Q: What is the target, and where is the site?

A: It is ATP synthase subunit F from Candidatus Bathyarchaeota. An antibody Fv is modelled against a largely hydrophobic patch of strands, flanking helices and loops. All structures and binding effects here are computed, not measured in a laboratory.

Q: The target sequence is: MIGYVIGDGDMVTGFRLVGVDGVEVASVDEAKQALDKALALSDVGIIVISQAYSTDPAIRDQIDKVRQERITPLIVELPGSRGQSKYIPISSTISKILGIKI
The starting Fv is: VH: EVQLVESGGDLVKPGGSLKLSCAASGFTFSSYAMSWVRQTPDKRLEWVATINTDGDDTYYPDTVKGRFTISRDNAKNTLYLQMSSLKSEDTAMYYCTRSLLKSFLGLNAMGYWGQGTSVTVSS VL: NIMMTQSPSSLAVSAGEKVTMNCKSSQSPYIPFIGRESLAWYQQKPGQSPKLLIYWASRRHSGVPDRFTGSGSGTDFTLTISSVQTEDLAVYYCHQIDIDLIQTFGGGTKLEIK

Predicted complex (target, then binder):
Amino acid sequence: MIGYVIGDGDMVTGFRLVGVDGVEVASVDEAKQALDKALALSDVGIIVISQAYSTDPAIRDQIDKVRQERITPLIVELPGSRGQSKYIPISSTISKILGIKI
Amino acid sequence: EVQLVESGGDLVKPGGSLKLSCAASGFTFSSYAMSWVRQTPDKRLEWVATINTDGDDTYYPDTVKGRFTISRDNAKNTLYLQMSSLKSEDTAMYYCTRSLLKSFLGLNAMGYWGQGTSVTVSS
Amino acid sequence: NIMMTQSPSSLAVSAGEKVTMNCKSSQSPYIPFIGRESLAWYQQKPGQSPKLLIYWASRRHSGVPDRFTGSGSGTDFTLTISSVQTEDLAVYYCHQIDIDLIQTFGGGTKLEIK
């Protein structure tokens, strides 16, 4: 199952260390474009998106529509690196739920 | 097409041990989390154990933790349940189950069930 | 552990009638970072193994007739059969997986056809 990350640079870098590629975005418009692109990829099973963007009304509506209409991709909304402590491993529970080995 | 066939159920005395097997076919075994679920004589369903795709993470309810061990051999497409210190309340039909979706442990319903193997723990 | 309480424990209806059965959890099975409920419904016909009907509270598994509808949120969930068929005679179980991956089933609702 292939994943794709949409978030800030630290978030994208962190997921790349566990084999999940992504794109760094800096605006809602960039995040929306990245989400549209990721949804068009046939082999993406997981999309990870920063909560900094997933709360935008248009992005929220798109996420809700995908969840209603499709089994995959699973859309995972995580806090970005903003506001994280310097000791922020991905929770073992989150890793287990997603099937990602760290 | 997905096929799960349990075996190894038997009559055992309290304190005894038993190893159940589940032969899997019709899918890529190593891609799915697997579980054991039992149905007691009163028809209640009880989750017994879950194992991730490569077998290095296992989960149990307190009722069997320390007594039961789930394992898998991905080369043989076989799931196991080693049961020890068996009690009368372990009497049940034991089902092998496969997760609905690949890889996930959470959010993952039990998409496919075997026919079960019967375990009776009685003096 | 999350407790799952199903009601009624049994009911009998005539073919063609609408049936509603309930499942109440002691805590929500909602997984916030995925935005879905880890709640499923299973059907067990006499002499058979359980079969998956509904997952994520409301999504029908492949091959499940659309007369079966899962709904609800929070701690209150419902399985509805809009027009019961004779082959729907079964016990129905709800099931959840919590954030620590501990799983529990409800006690079941037995559906009989008059």
How are residues named?

A: Numbering is sequential along each chain. Binder residues carry VH or VL, and unmarked residues are the target's. The incumbent is the best design so far.

Q: What does VL I34->L do in CDR-L1?

A: The mutant is predicted to bind more tightly and becomes the incumbent. Both residues hydrogen-bond to R67 through their backbone. VH D57 newly touches K96, but the contacts don't clearly explain the gain.

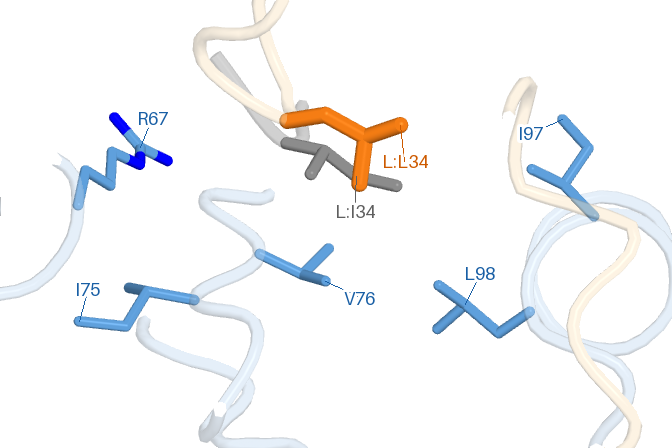
VL I34->L is shown with R67, I75 and V76, the old side chain gray, the new orange and the target blue. Each close-up shows one of several predicted models, with close polar atoms joined by dashes; the text goes by what most predictions agree on, which may be fewer bonds.

Q: And VH G106->K, in CDR-H3?

A: It is predicted to bind more weakly and is dropped. The glycine only grazes I97. A long, charged side chain may fit poorly in this setting, but the mutant has no reliable pose to show it.

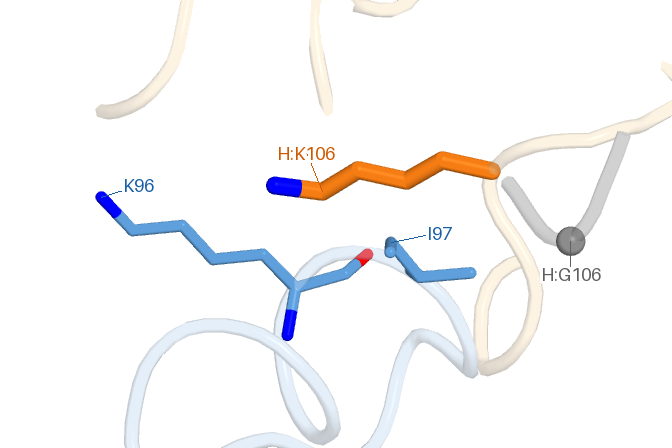
VH G106->K is overlaid on the incumbent's pose with K96 and I97.

Q: What about VH S103->Q and F104->Y with VL W56->I and I99->M?

A: Predicted binding is about the same, so the incumbent stays. VH Q103 adds hydrogen bonds to the backbone of L98 and G99, and VH Y104 to that of G45. VL M99 rests on I97 instead of I88, while VL I56 loses the tryptophan's packing on I71 and L74. Gains and losses may cancel.

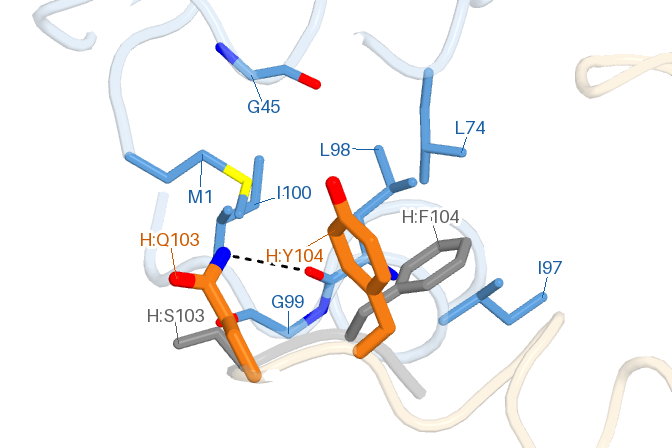
VH F104->Y and S103->Q are shown with G45, L74, L98 and G99.

Q: VH D57->E with VL L34->Q?

A: This pair is predicted to bind far more weakly and is discarded, with no dependable pose. In the incumbent, VH D57 forms a salt bridge with K96, and VL L34 bonds to R67. Polar glutamine may suit the hydrophobic surroundings badly, though either change could be responsible.

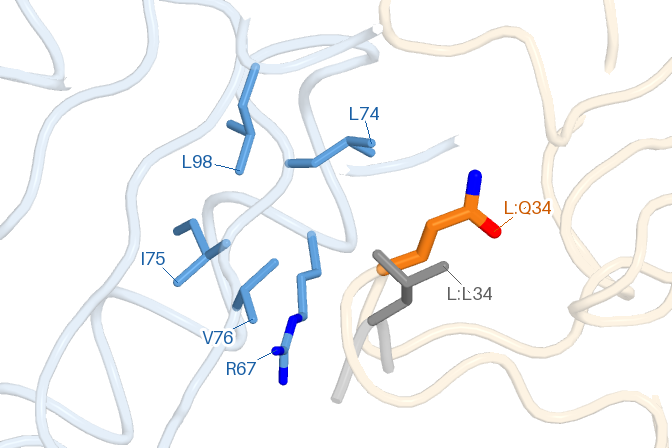
VL L34->Q is shown with R67, L74 and V76.

Q: How do VH S103->E and F104->W fare with VL F33->Y and Y55->K?

A: They are predicted to bind more weakly and are not kept. The pose is uncertain. The two phenylalanines being replaced cover L74, V76, L78, I94 and I97, where extra bulk or a hydroxyl may be costly, but the two new charges could matter too.

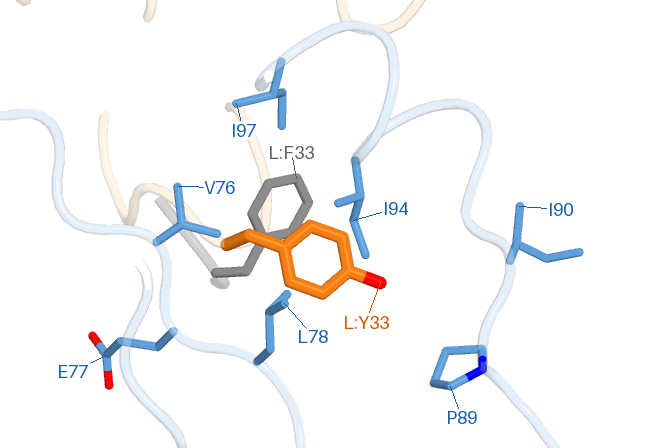
VL F33->Y is shown with V76, L78, I94 and I97.

Q: VH Y59->F with VH L105->R?

A: The mutant is predicted to bind far more weakly, so the incumbent stands. Both original residues brush K96, and VH L105 also brushes I97. Arginine might be repelled by the lysine, but without a trustworthy pose that is conjecture.

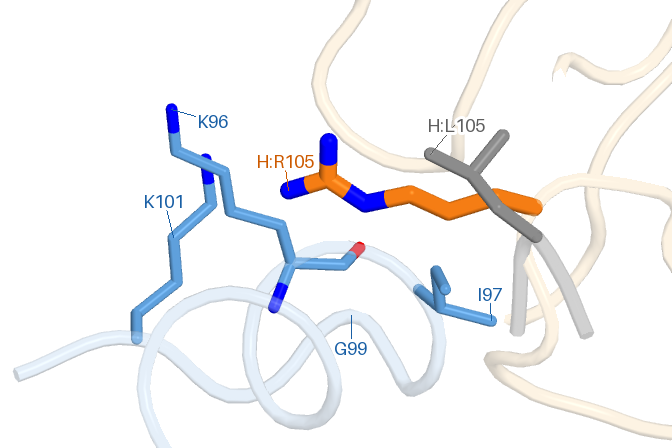
VH L105->R is shown with K96, I97 and K101.

Q: VH F104->L with the framework change VL Y55->V?

A: Together they are predicted to bind more tightly, and both are carried forward. VH L104 keeps L74 and trades I97 for L98. VL V55 packs against I71, which the tyrosine hardly reaches, and VL R36 gains a hydrogen bond to R70's backbone. Smaller hydrophobic residues may let this loop sit closer.

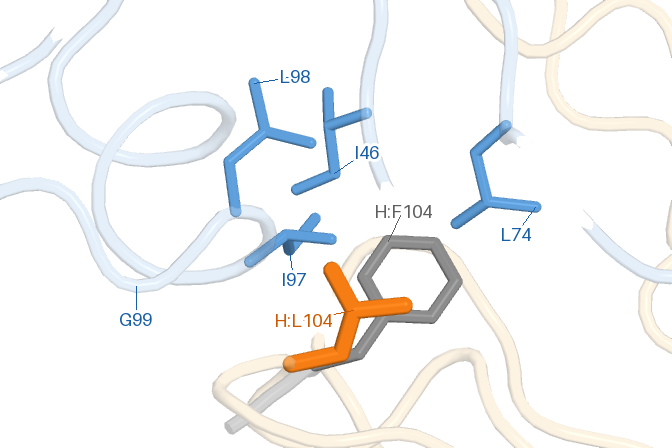
VH F104->L is shown with L74, I97 and L98.

Q: What of VH D57->S with VL F33->L, L34->Y and R36->N?

A: The set is predicted to bind far more weakly and is dropped, with no reliable pose. Asparagine is probably too short to copy VL R36's hydrogen bonds to the backbone of R67 and R70, though no change is isolated.

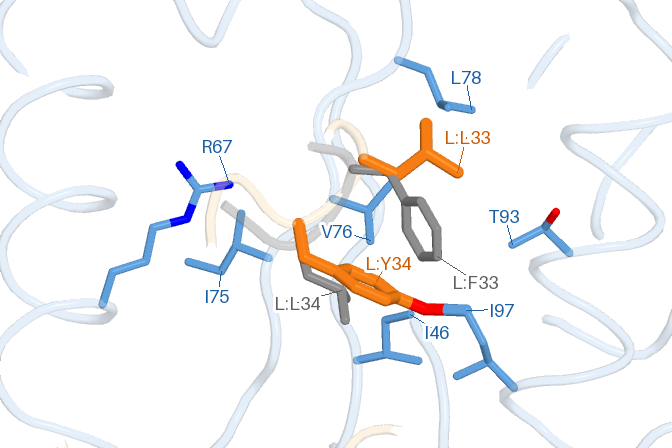
VL F33->L and L34->Y are shown with R67, V76 and I97.

Q: And VH L104->F with VL F33->L, R59->Q and I99->D?

A: This mutant is predicted to bind more tightly and takes over as incumbent. VH F104 lies against I46, L74 and I97. VL L33 still covers V76, I94 and I97, but loses L98 and a backbone bond to E77. VL Q59 bonds to R70's backbone as well as Q68's, while VL D99 gives up contact with I97. VL R36 adds a bond to P73's backbone. The richer hydrogen bonding may help, but credit can't be divided.

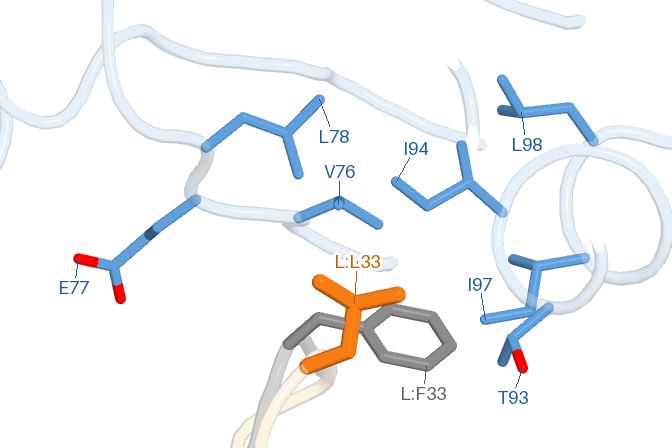
VL F33->L is shown with V76, E77, I94 and I97.

Q: VH Y59->F alone, in CDR-H2?

A: Predicted binding is essentially unchanged, and the incumbent stays. A faint contact with K96 disappears, so the hydroxyl seems dispensable. That casts suspicion on VH L105->R in the earlier pair, although the background differs.

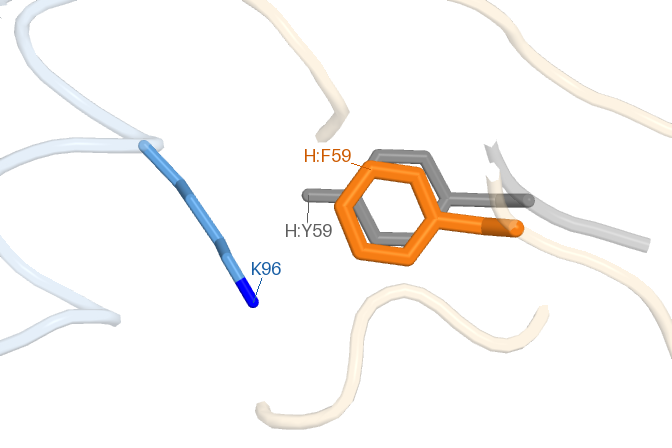
VH Y59->F is shown with K96.

Q: VH D56->L with VL L101->D?

A: They are predicted to bind about as tightly and are not adopted. VH L56 gives up a salt bridge with K101, while VL D101, in CDR-L3, swaps packing on K96 for a salt bridge to it. One charge pair may offset the other.

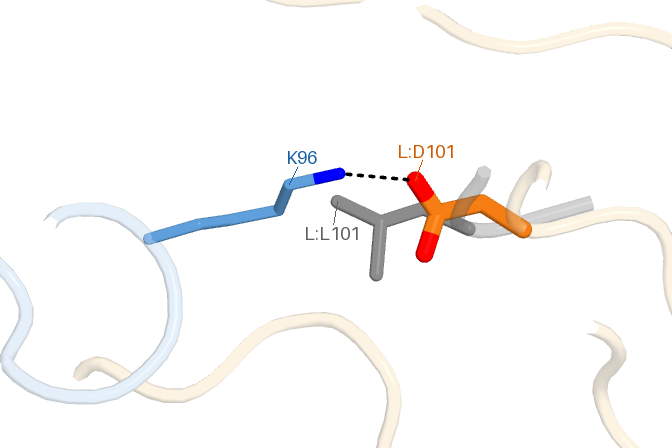
VL L101->D is shown with K96.

Q: What does VL R36->E do?

A: It is predicted to bind more weakly, so arginine stays. Glutamate still leans on R67 but loses the hydrogen bonds to the backbone of R67, R70 and P73. Arginine can donate to backbone carbonyls and glutamate cannot, which likely outweighs any attraction to R67.

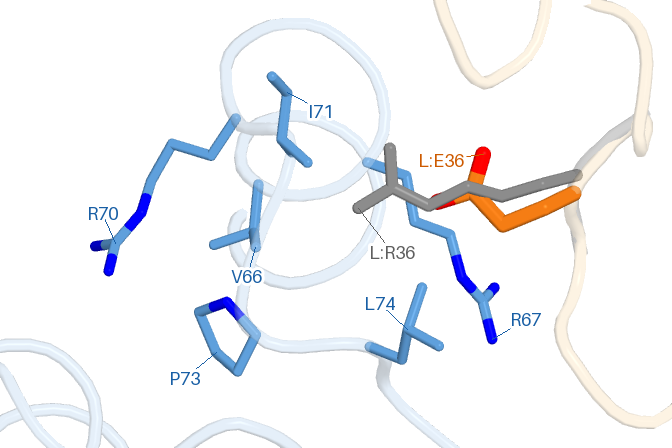
VL R36->E is shown with R67, R70 and P73.

Q: VH L105->Q?

A: Predicted binding holds about level, leaving the incumbent in place. Leucine only skims K96 and I97, and glutamine makes no lasting contact, so there seems little to lose.

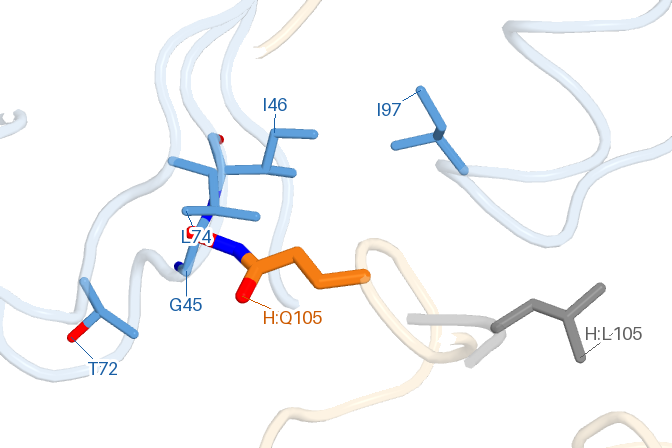
VH L105->Q is shown with L74 and I97, the incumbent overlaid on the mutant's pose.

Q: VL R36->D, W56->E, R60->Y and H61->Y?

A: The mutant is predicted to bind far more weakly and is discarded. Its pose is uncertain, but it removes both VL R36's hydrogen-bond donors and VL W56, which bonds to I71's backbone and covers I71 and L74. Acids probably replace neither role. VL R60 and H61 only graze I71.

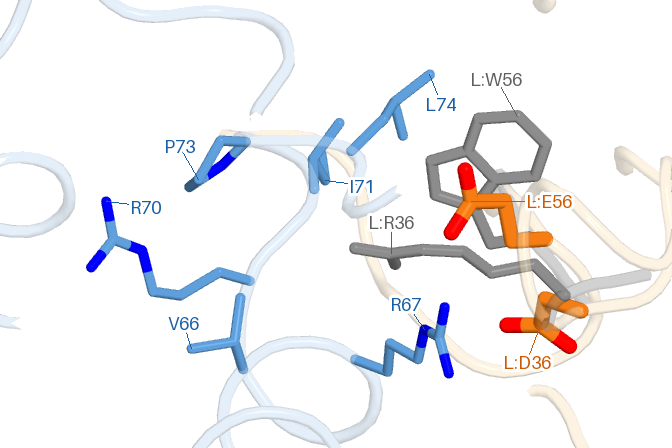
VL R36->D and W56->E are overlaid on the incumbent's pose with R67, I71 and L74.

Q: VL L34->I?

A: This reversal is predicted to bind more tightly and becomes the incumbent. The backbone bond to R67 persists, while packing on L74 and I97 is lost, so the contacts don't explain the gain. The preference may depend on neighbours that have since changed, such as VL L33.

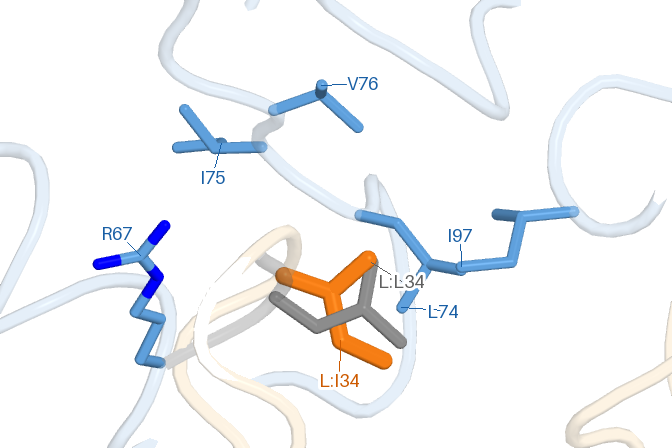
VL L34->I is shown with R67, L74 and I97.

Q: VH L105->I with VH G106->K?

A: The pair is predicted to bind much like the incumbent and is not kept. Both old residues merely brush K96. VH I105 packs against L74 and bonds backbone to backbone with L98, while VH K106 bonds to K96's backbone and touches I97 and G99. Lysine thus seems tolerable in this setting, though the added contacts bring no predicted gain.

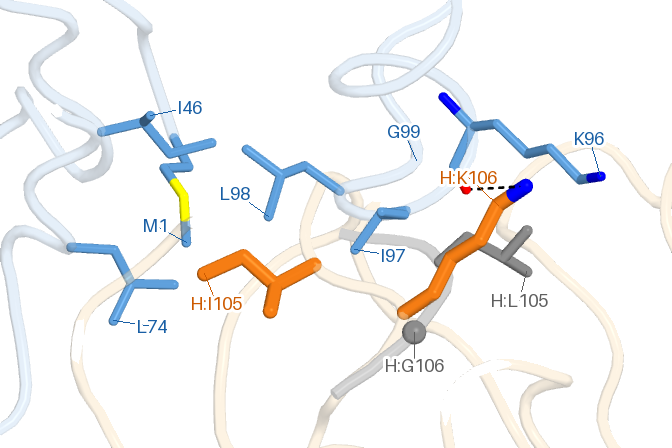
VH G106->K and L105->I are shown with L74, K96 and L98.

Q: Which design is best overall?

A: The incumbent left by VL L34->I. It is predicted to bind far more tightly than the start, with moderate confidence in its interface. Its net changes are VL F33->L, Y55->V, R59->Q and I99->D.

Its sequence is: VH: EVQLVESGGDLVKPGGSLKLSCAASGFTFSSYAMSWVRQTPDKRLEWVATINTDGDDTYYPDTVKGRFTISRDNAKNTLYLQMSSLKSEDTAMYYCTRSLLKSFLGLNAMGYWGQGTSVTVSS VL: NIMMTQSPSSLAVSAGEKVTMNCKSSQSPYIPLIGRESLAWYQQKPGQSPKLLIVWASQRHSGVPDRFTGSGSGTDFTLTISSVQTEDLAVYYCHQIDDDLIQTFGGGTKLEIK

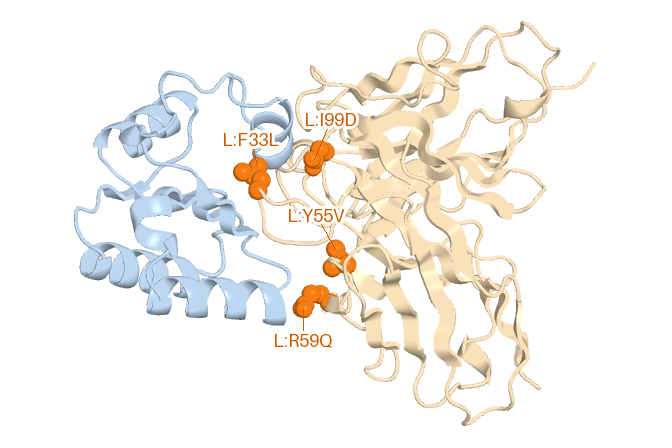
The final complex shows the target pale blue, the binder pale orange and the changed side chains as orange spheres.

Q: What does this target want from a binder?

A: The predictions favor hydrophobic cover: phenylalanine or leucine at VH 104 over L74, leucine at VL 33 over V76, I94 and I97, and VL V55 and W56 against I71. Isoleucine or leucine suits VL 34, depending on context. They also favor hydrogen-bond donors facing the backbone from R67 to P73, most clearly VL R36, joined by VL W56 and Q59. At the rim, VH D54 and D56 pair with K101, while VH 59 and 105 allow some variation.

The predictions argue against an acid at VL 36. Less certainly, since these come in combinations, they disfavor glutamine or tyrosine at VL 34, tryptophan at VH 104, arginine at VH 105 and an acid at VL 56.